Editing a minibinder against a fasciclin domain-containing protein

The target was a fasciclin domain-containing protein from an unclassified Amycolatopsis.

Target sequence: DGMTTNADVFGPACSQLPQGSAPGSLDSMGPQPVASAASTNPLLTKLVAAVKATNLVDTLNSQPAVTVFAPADPAFAALGDAKFAELAGKPAELAPILQYHVVGKRYDAKGLASAGTLESLNSAGGPLKIEGSGENMTVNGAKILCGNIPTKNATVFVIDKVLTPGTNK

Starting binder sequence: SPTRQDLENREEAIRIILEDAVRRFERAMRRGREGLEEARRILRDFREVLRIVRRPDFLAGLYREALGIYRRMLREYRRGQ

Co-folded model of the target and the binder:
Amino acid sequence: DGMTTNADVFGPACSQLPQGSAPGSLDSMGPQPVASAASTNPLLTKLVAAVKATNLVDTLNSQPAVTVFAPADPAFAALGDAKFAELAGKPAELAPILQYHVVGKRYDAKGLASAGTLESLNSAGGPLKIEGSGENMTVNGAKILCGNIPTKNATVFVIDKVLTPGTNK
Amino acid sequence: SPTRQDLENREEAIRIILEDAVRRFERAMRRGREGLEEARRILRDFREVLRIVRRPDFLAGLYREALGIYRRMLREYRRGQ
């Protein structure tokens, strides 16, 4: 069913999460729906801003079970500040990009590796491609920085690149 | 037309990248000569953000705020050369 525990979390950037029950910690995020959990995570401030700018908070929080590939803030730096600003002013263009990062079923890392390819909420953007497993896993070539993060309705994989719809068409 | 909340959400998104750009700029400047090329690139990218936030998609006060930040960083950069 794609649900995970804090012990299942893996990846080189997981140690950057706040410890204990502080905002953004695993203990804090687990009971919260995904957009609310992400809003406390210090690695994901640009993603949360983008989700707010596109009015997708309630959409993501209301899903019964999803997988989210969450670009960390350095991943948005590679996109570029000007491009981010441009998209923030054009929510009709930004929303499909964000929806491409969300899979409408909940997968843990083993489930992702078994599936190999997945359809996102932006079906027009084509499939997401999973390669490798464990610490070597990628989605469309993006590395998993911290995977299997549990939230109330989603399993979250923090990634090192913003995923581009159309990559695997 | 965008609502007031929509404009405020866009403004928040822009402020996040401006604050990050300032932090990256200050870090680059602390590296002295070795950081000047990175600092210059940050300024160039920031100038492009200024052009974008001048558009009517954004609240008018945001441009003035960003311009002030840019001018302060540019003065610091010029003193560091």

All structures and outcomes here were computed, and none was confirmed by experiment.

1. The first design carried D6N+F58M. Binder Asp6, in helix 1, had hydrogen-bonded to target Asn55, while Phe58, in a binder loop, had rested on target Gly89. Against the target, the pair made for an essentially unchanged binder in the prediction, so the starting binder remained the parent sequence. The new Asn6 kept the hydrogen bond and Met58 made no lasting contact, suggesting that neither the charge nor the ring was essential.

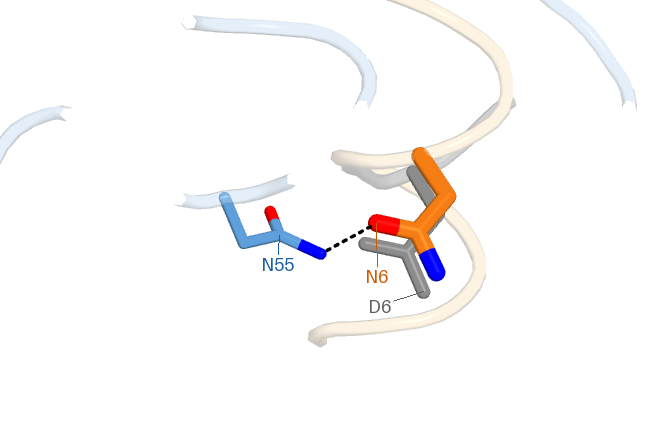
D6N beside target Asn55, with the old side chain in gray, the new one in orange and the target in blue. Throughout, dashed lines are the polar contacts of just the one model drawn; the text follows the consensus of the predictions, so the two can differ.

2. A13E+I52N changed binder Ala13 in helix 1, which had touched target Ala49, and binder Ile52 in helix 2, which had covered target Ala82, Ala85 and Glu86. This variant was predicted to be a far weaker binder than the parent sequence. Glu13 reached target Ala49, Phe84 and Ala88, while Asn52 only grazed the target. Burying a carboxylate among nonpolar groups was probably costly, though lost packing may also have contributed.

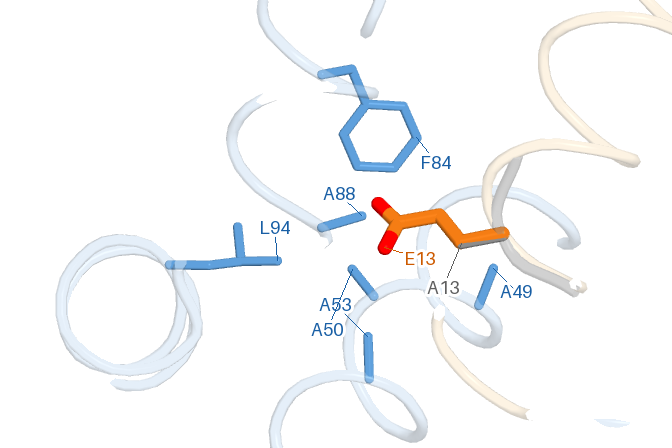
A13E among target Ala49, Phe84 and Ala88.

3. A13P+E48G replaced the same alanine along with binder Glu48 in helix 2, which had brushed target Ala82. With both in place, the modelled binder appeared to underperform the parent sequence by a wide margin. No reliable bound arrangement emerged. Proline and glycine both tend to destabilize helices, so either could have disturbed the binding face.

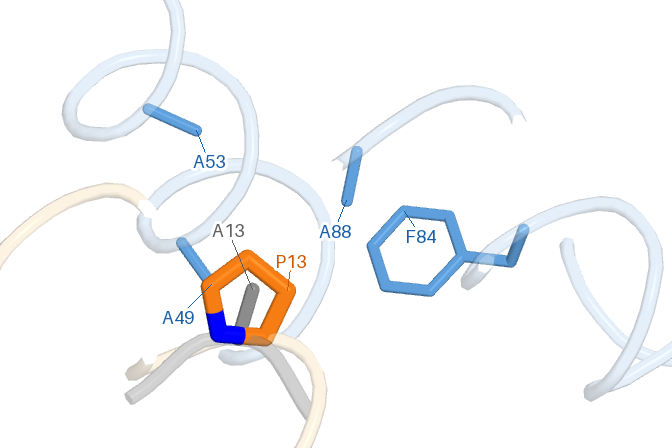
A13P near target Ala49, Ala53, Phe84 and Ala88.

4. R10K exchanged one positive side chain for another in helix 1, where binder Arg10 had leaned on target Gly89. Taken on its own, the edit appeared to disfavor predicted binding. Lys10 kept that contact, but binder Phe58 left target Gly89, and binder Asp45 came near the similarly negative target Asp81. These shifts did not clearly explain the loss.

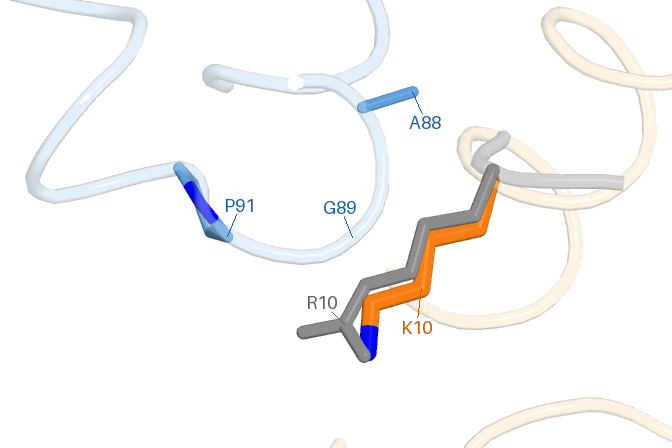
R10K beside target Ala88, Gly89 and Pro91.

5. A13F+A21Y put rings on helix 1, where binder Ala13 had met target Ala49 and binder Ala21 had scarcely reached target Asp81. For this binder, the pair greatly hindered computed binding. Phe13 contacted target Ala49, Ala50, Phe84 and Ala88, and Tyr21 lay against target Asp81, which binder Val49 no longer touched. Either ring may have been too bulky, but this design could not separate them.

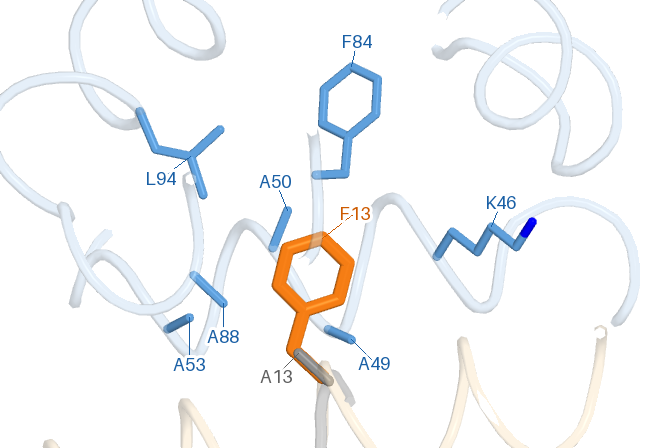
A13F among target Ala49, Ala50, Phe84 and Ala88.

6. A13K+R24K placed lysines at binder Ala13, opposite target Ala49, and binder Arg24 in helix 1, which had formed a salt bridge with target Asp81. The edits made for a much worse predicted binder, and it could not be placed on the target with any certainty. A charge facing the nonpolar patch was a plausible cause, although R24K could not be excluded.

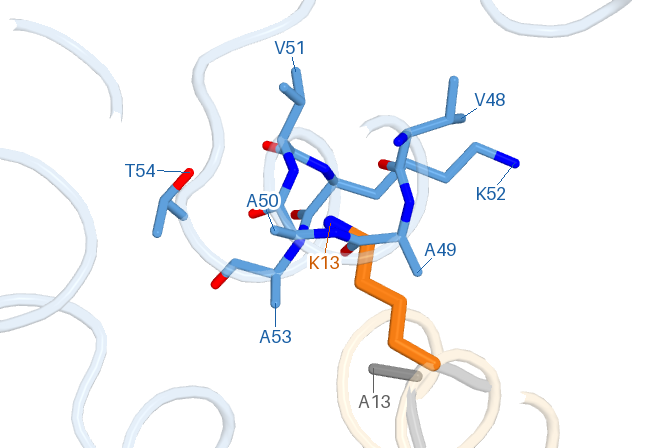
A13K, laid onto the parent sequence's pose, near target Ala49, Lys52 and Ala53.

7. I52T+R55Q altered helix 2, where binder Ile52 had spanned target Ala82, Ala85 and Glu86, and binder Arg55 had sat near the like charge of target Lys90. The variant was about equal to the parent sequence in predicted binding. Thr52 touched only target Ala85, and Gln55 had no consistent partner. Relief of repulsion may have offset the reduced packing, or neither mattered much.

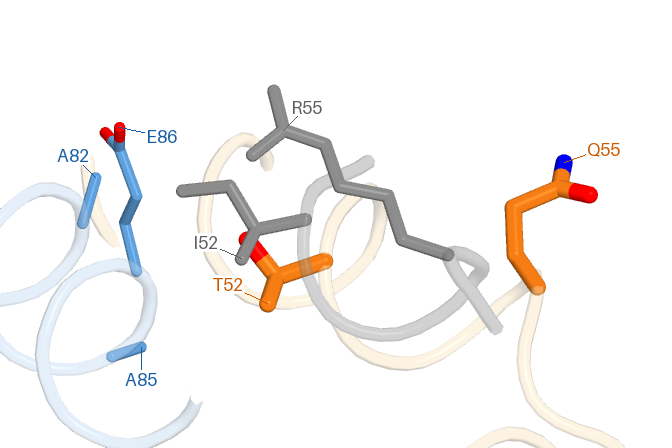
I52T+R55Q with target Ala82, Ala85 and Glu86.

8. E48F+F58L replaced binder Glu48, at the edge of target Ala82, and binder Phe58, which had lain on target Gly89. With these edits, the binder was predicted to underperform the parent sequence. Phe48 settled against target Ala82, while Leu58 held no stable contact. The first design had tolerated losing Phe58, so suspicion fell on E48F, but the contacts gave no clear explanation.

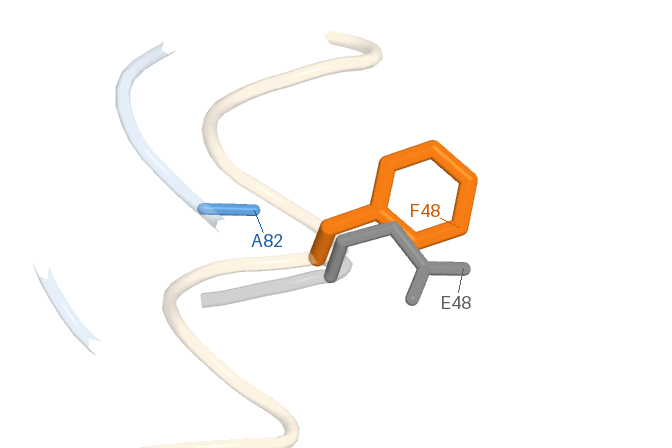
E48F next to target Ala82.

9. A13L enlarged binder Ala13, whose partner had been target Ala49. Taken alone, it appeared to favor binding in the prediction, and this design became the parent sequence. Leu13 kept that partner and added target Ala50, Phe84 and Ala88. It probably filled a nonpolar hollow between target helices that alanine had left partly empty. Phe13 had reached the same residues in design 5, a reminder that added contacts alone did not guarantee a gain.

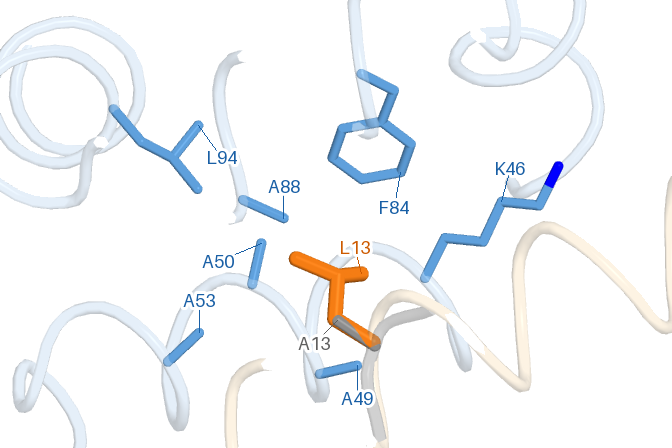
A13L among target Ala49, Ala50, Phe84 and Ala88.

10. N9L removed binder Asn9 in helix 1, which had hydrogen-bonded to the backbone of target Lys52 and touched both that residue and Ala53. For this binder, the edit was computed to be roughly binding-neutral and was not kept. Leu9 retained the packing without the hydrogen bond. Binder Asp45 gained bonds to the backbone of target Asp81 and Ala82, which may have compensated.

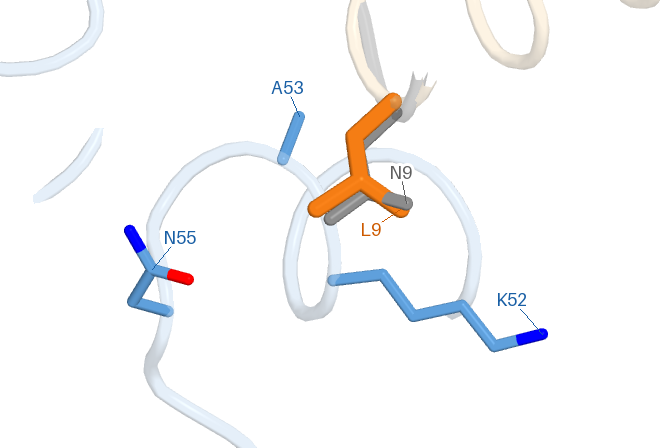
N9L beside target Lys52, Ala53 and Asn55.

11. R24S shortened binder Arg24, which had paired with target Asp81, touched target Ala77 and approached the positive target Lys46. Against the target, it made for a practically unchanged predicted binder, and the parent sequence stood. Ser24 made no regular contact. The salt bridge seemed to add little overall, perhaps because the nearby repulsion offset it.

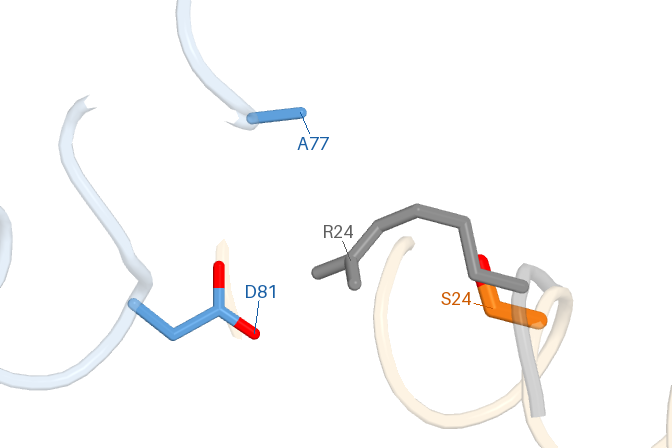
R24S with target Ala77 and Asp81.

12. I14Y+A21M changed helix 1 at binder Ile14, which had rested against target Ala85 and Ala88, and binder Ala21, barely within reach of target Asp81. The variant was a stronger predicted binder than the parent sequence and replaced it. Tyr14 preserved the packing and hydrogen-bonded to the backbone of target Ala85 and Gly89, while Met21 lay against target Asp81. A ring bearing a hydroxyl plausibly suited a surface where small residues left the backbone accessible, but neither edit could be credited alone.

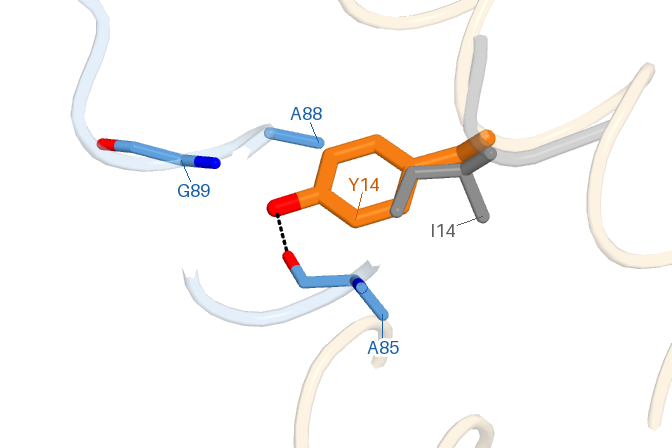
I14Y beside target Ala85, Ala88 and Gly89.

13. M21Y replaced the new binder Met21, which had contacted target Asp81. With it in place, the modelled binder appeared to fall far short of the parent sequence. Tyr21 still touched that aspartate, but binder Val49 lost contact with it, as in design 5. The rigid ring probably crowded a space that flexible methionine could fit, so Phe13 was not necessarily to blame for that earlier loss.

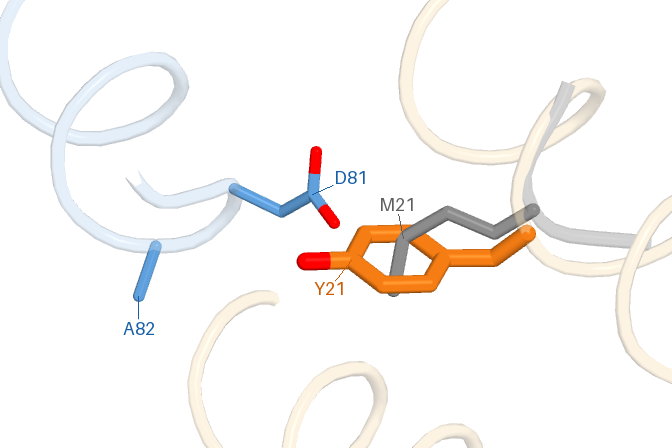
M21Y next to target Asp81 and Ala82.

14. N9A trimmed binder Asn9, which had lain along target Lys52 and bonded to its backbone. On its own, the edit appeared neutral for predicted binding and was set aside. Ala9 still touched the lysine. Together with N9L, this suggested that the hydrogen bond was dispensable.

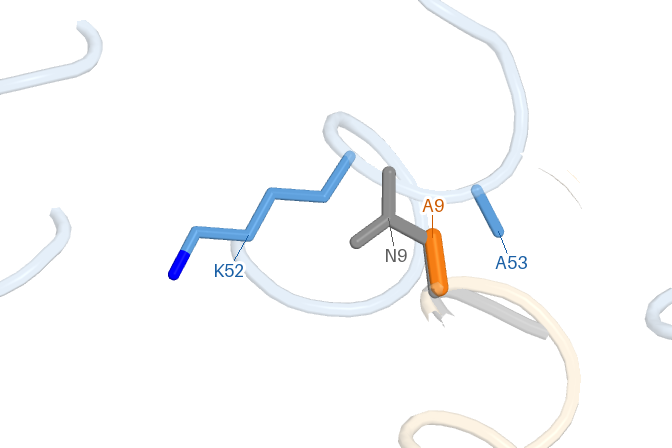
N9A beside target Lys52 and Ala53.

15. R24F put a ring in place of binder Arg24, the salt-bridge partner of target Asp81. For this binder, it severely hindered predicted binding, leaving no trustworthy bound structure. Because serine had been tolerated, albeit in the previous parent sequence, the missing salt bridge was an unlikely explanation. A bulky nonpolar ring may have fitted poorly near the charged target Lys46 and Asp81.

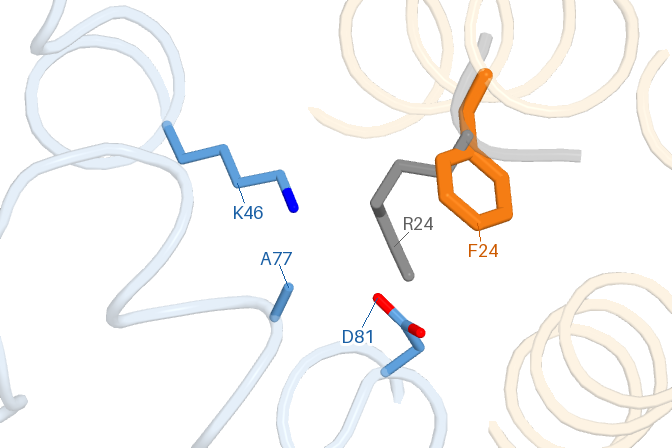
R24F, laid onto the parent sequence's pose, near target Lys46, Ala77 and Asp81.

16. L13V+I16V shrank two helix 1 residues. Binder Leu13 had contacted target Ala49, Ala50, Ala53, Phe84 and Ala88, and binder Ile16 had touched target Lys46. The pair made for a binder of similar computed strength and was not adopted. Val13 kept target Ala49, Phe84 and Ala88, while Val16 reached target Thr45 as well as Lys46. Valine may have covered enough of the hollow, or the second edit made up the difference.

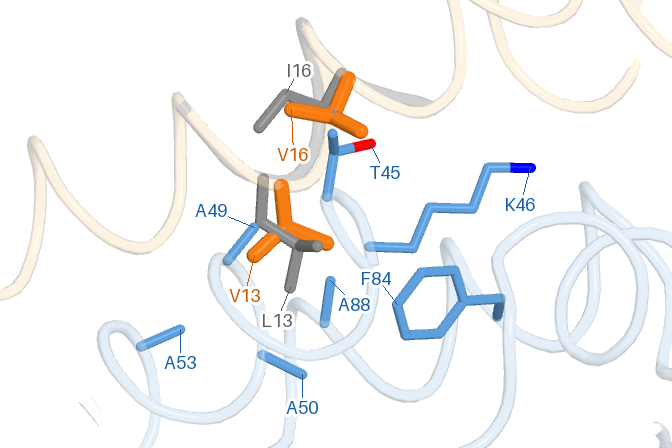
L13V+I16V with target Thr45, Lys46, Ala49, Phe84 and Ala88.

17. A66H changed binder Ala66 in helix 3, which had made no persistent contact with the target. The variant was essentially no different from the parent sequence in predicted binding and was not retained. His66 also found no partner, probably because it lay too far from the interface.

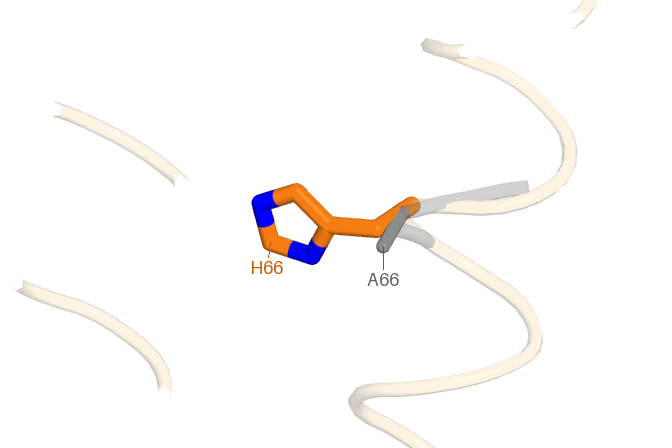
A66H, with no target residue close enough to be drawn.

The best design overall carried A13L+I14Y+A21M and was predicted to bind far better than the starting binder.

Final sequence: SPTRQDLENREELYRIILEDMVRRFERAMRRGREGLEEARRILRDFREVLRIVRRPDFLAGLYREALGIYRRMLREYRRGQ

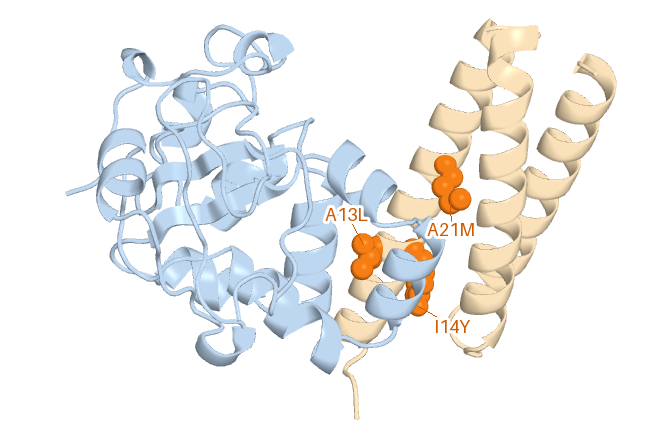
The whole final complex, with the target in pale blue, the binder in pale orange and the A13L+I14Y+A21M side chains as orange spheres.

The predictions favored a medium-sized aliphatic side chain at binder position 13, facing target Ala49, Phe84 and Ala88, with leucine the best supported. They also favored, as a pair, binder Tyr14 bonding to the target backbone and a flexible Met21 against target Asp81. Binder Ile17 and Val49 supplied further packing, and binder Asp20 a salt bridge to target Lys46, though none was varied. Arginine was preferred to lysine at binder position 10, while positions 6 and 9 tolerated the changes tried.

The clearest things to avoid in the binder were tyrosine at 21 and phenylalanine at 24. Charge or proline at 13, glycine or phenylalanine at 48 and asparagine at 52 also accompanied weaker predicted binding, but only in combined edits. Overall, the predictions favored fitting this alanine-rich surface snugly without crowding the region around target Asp81.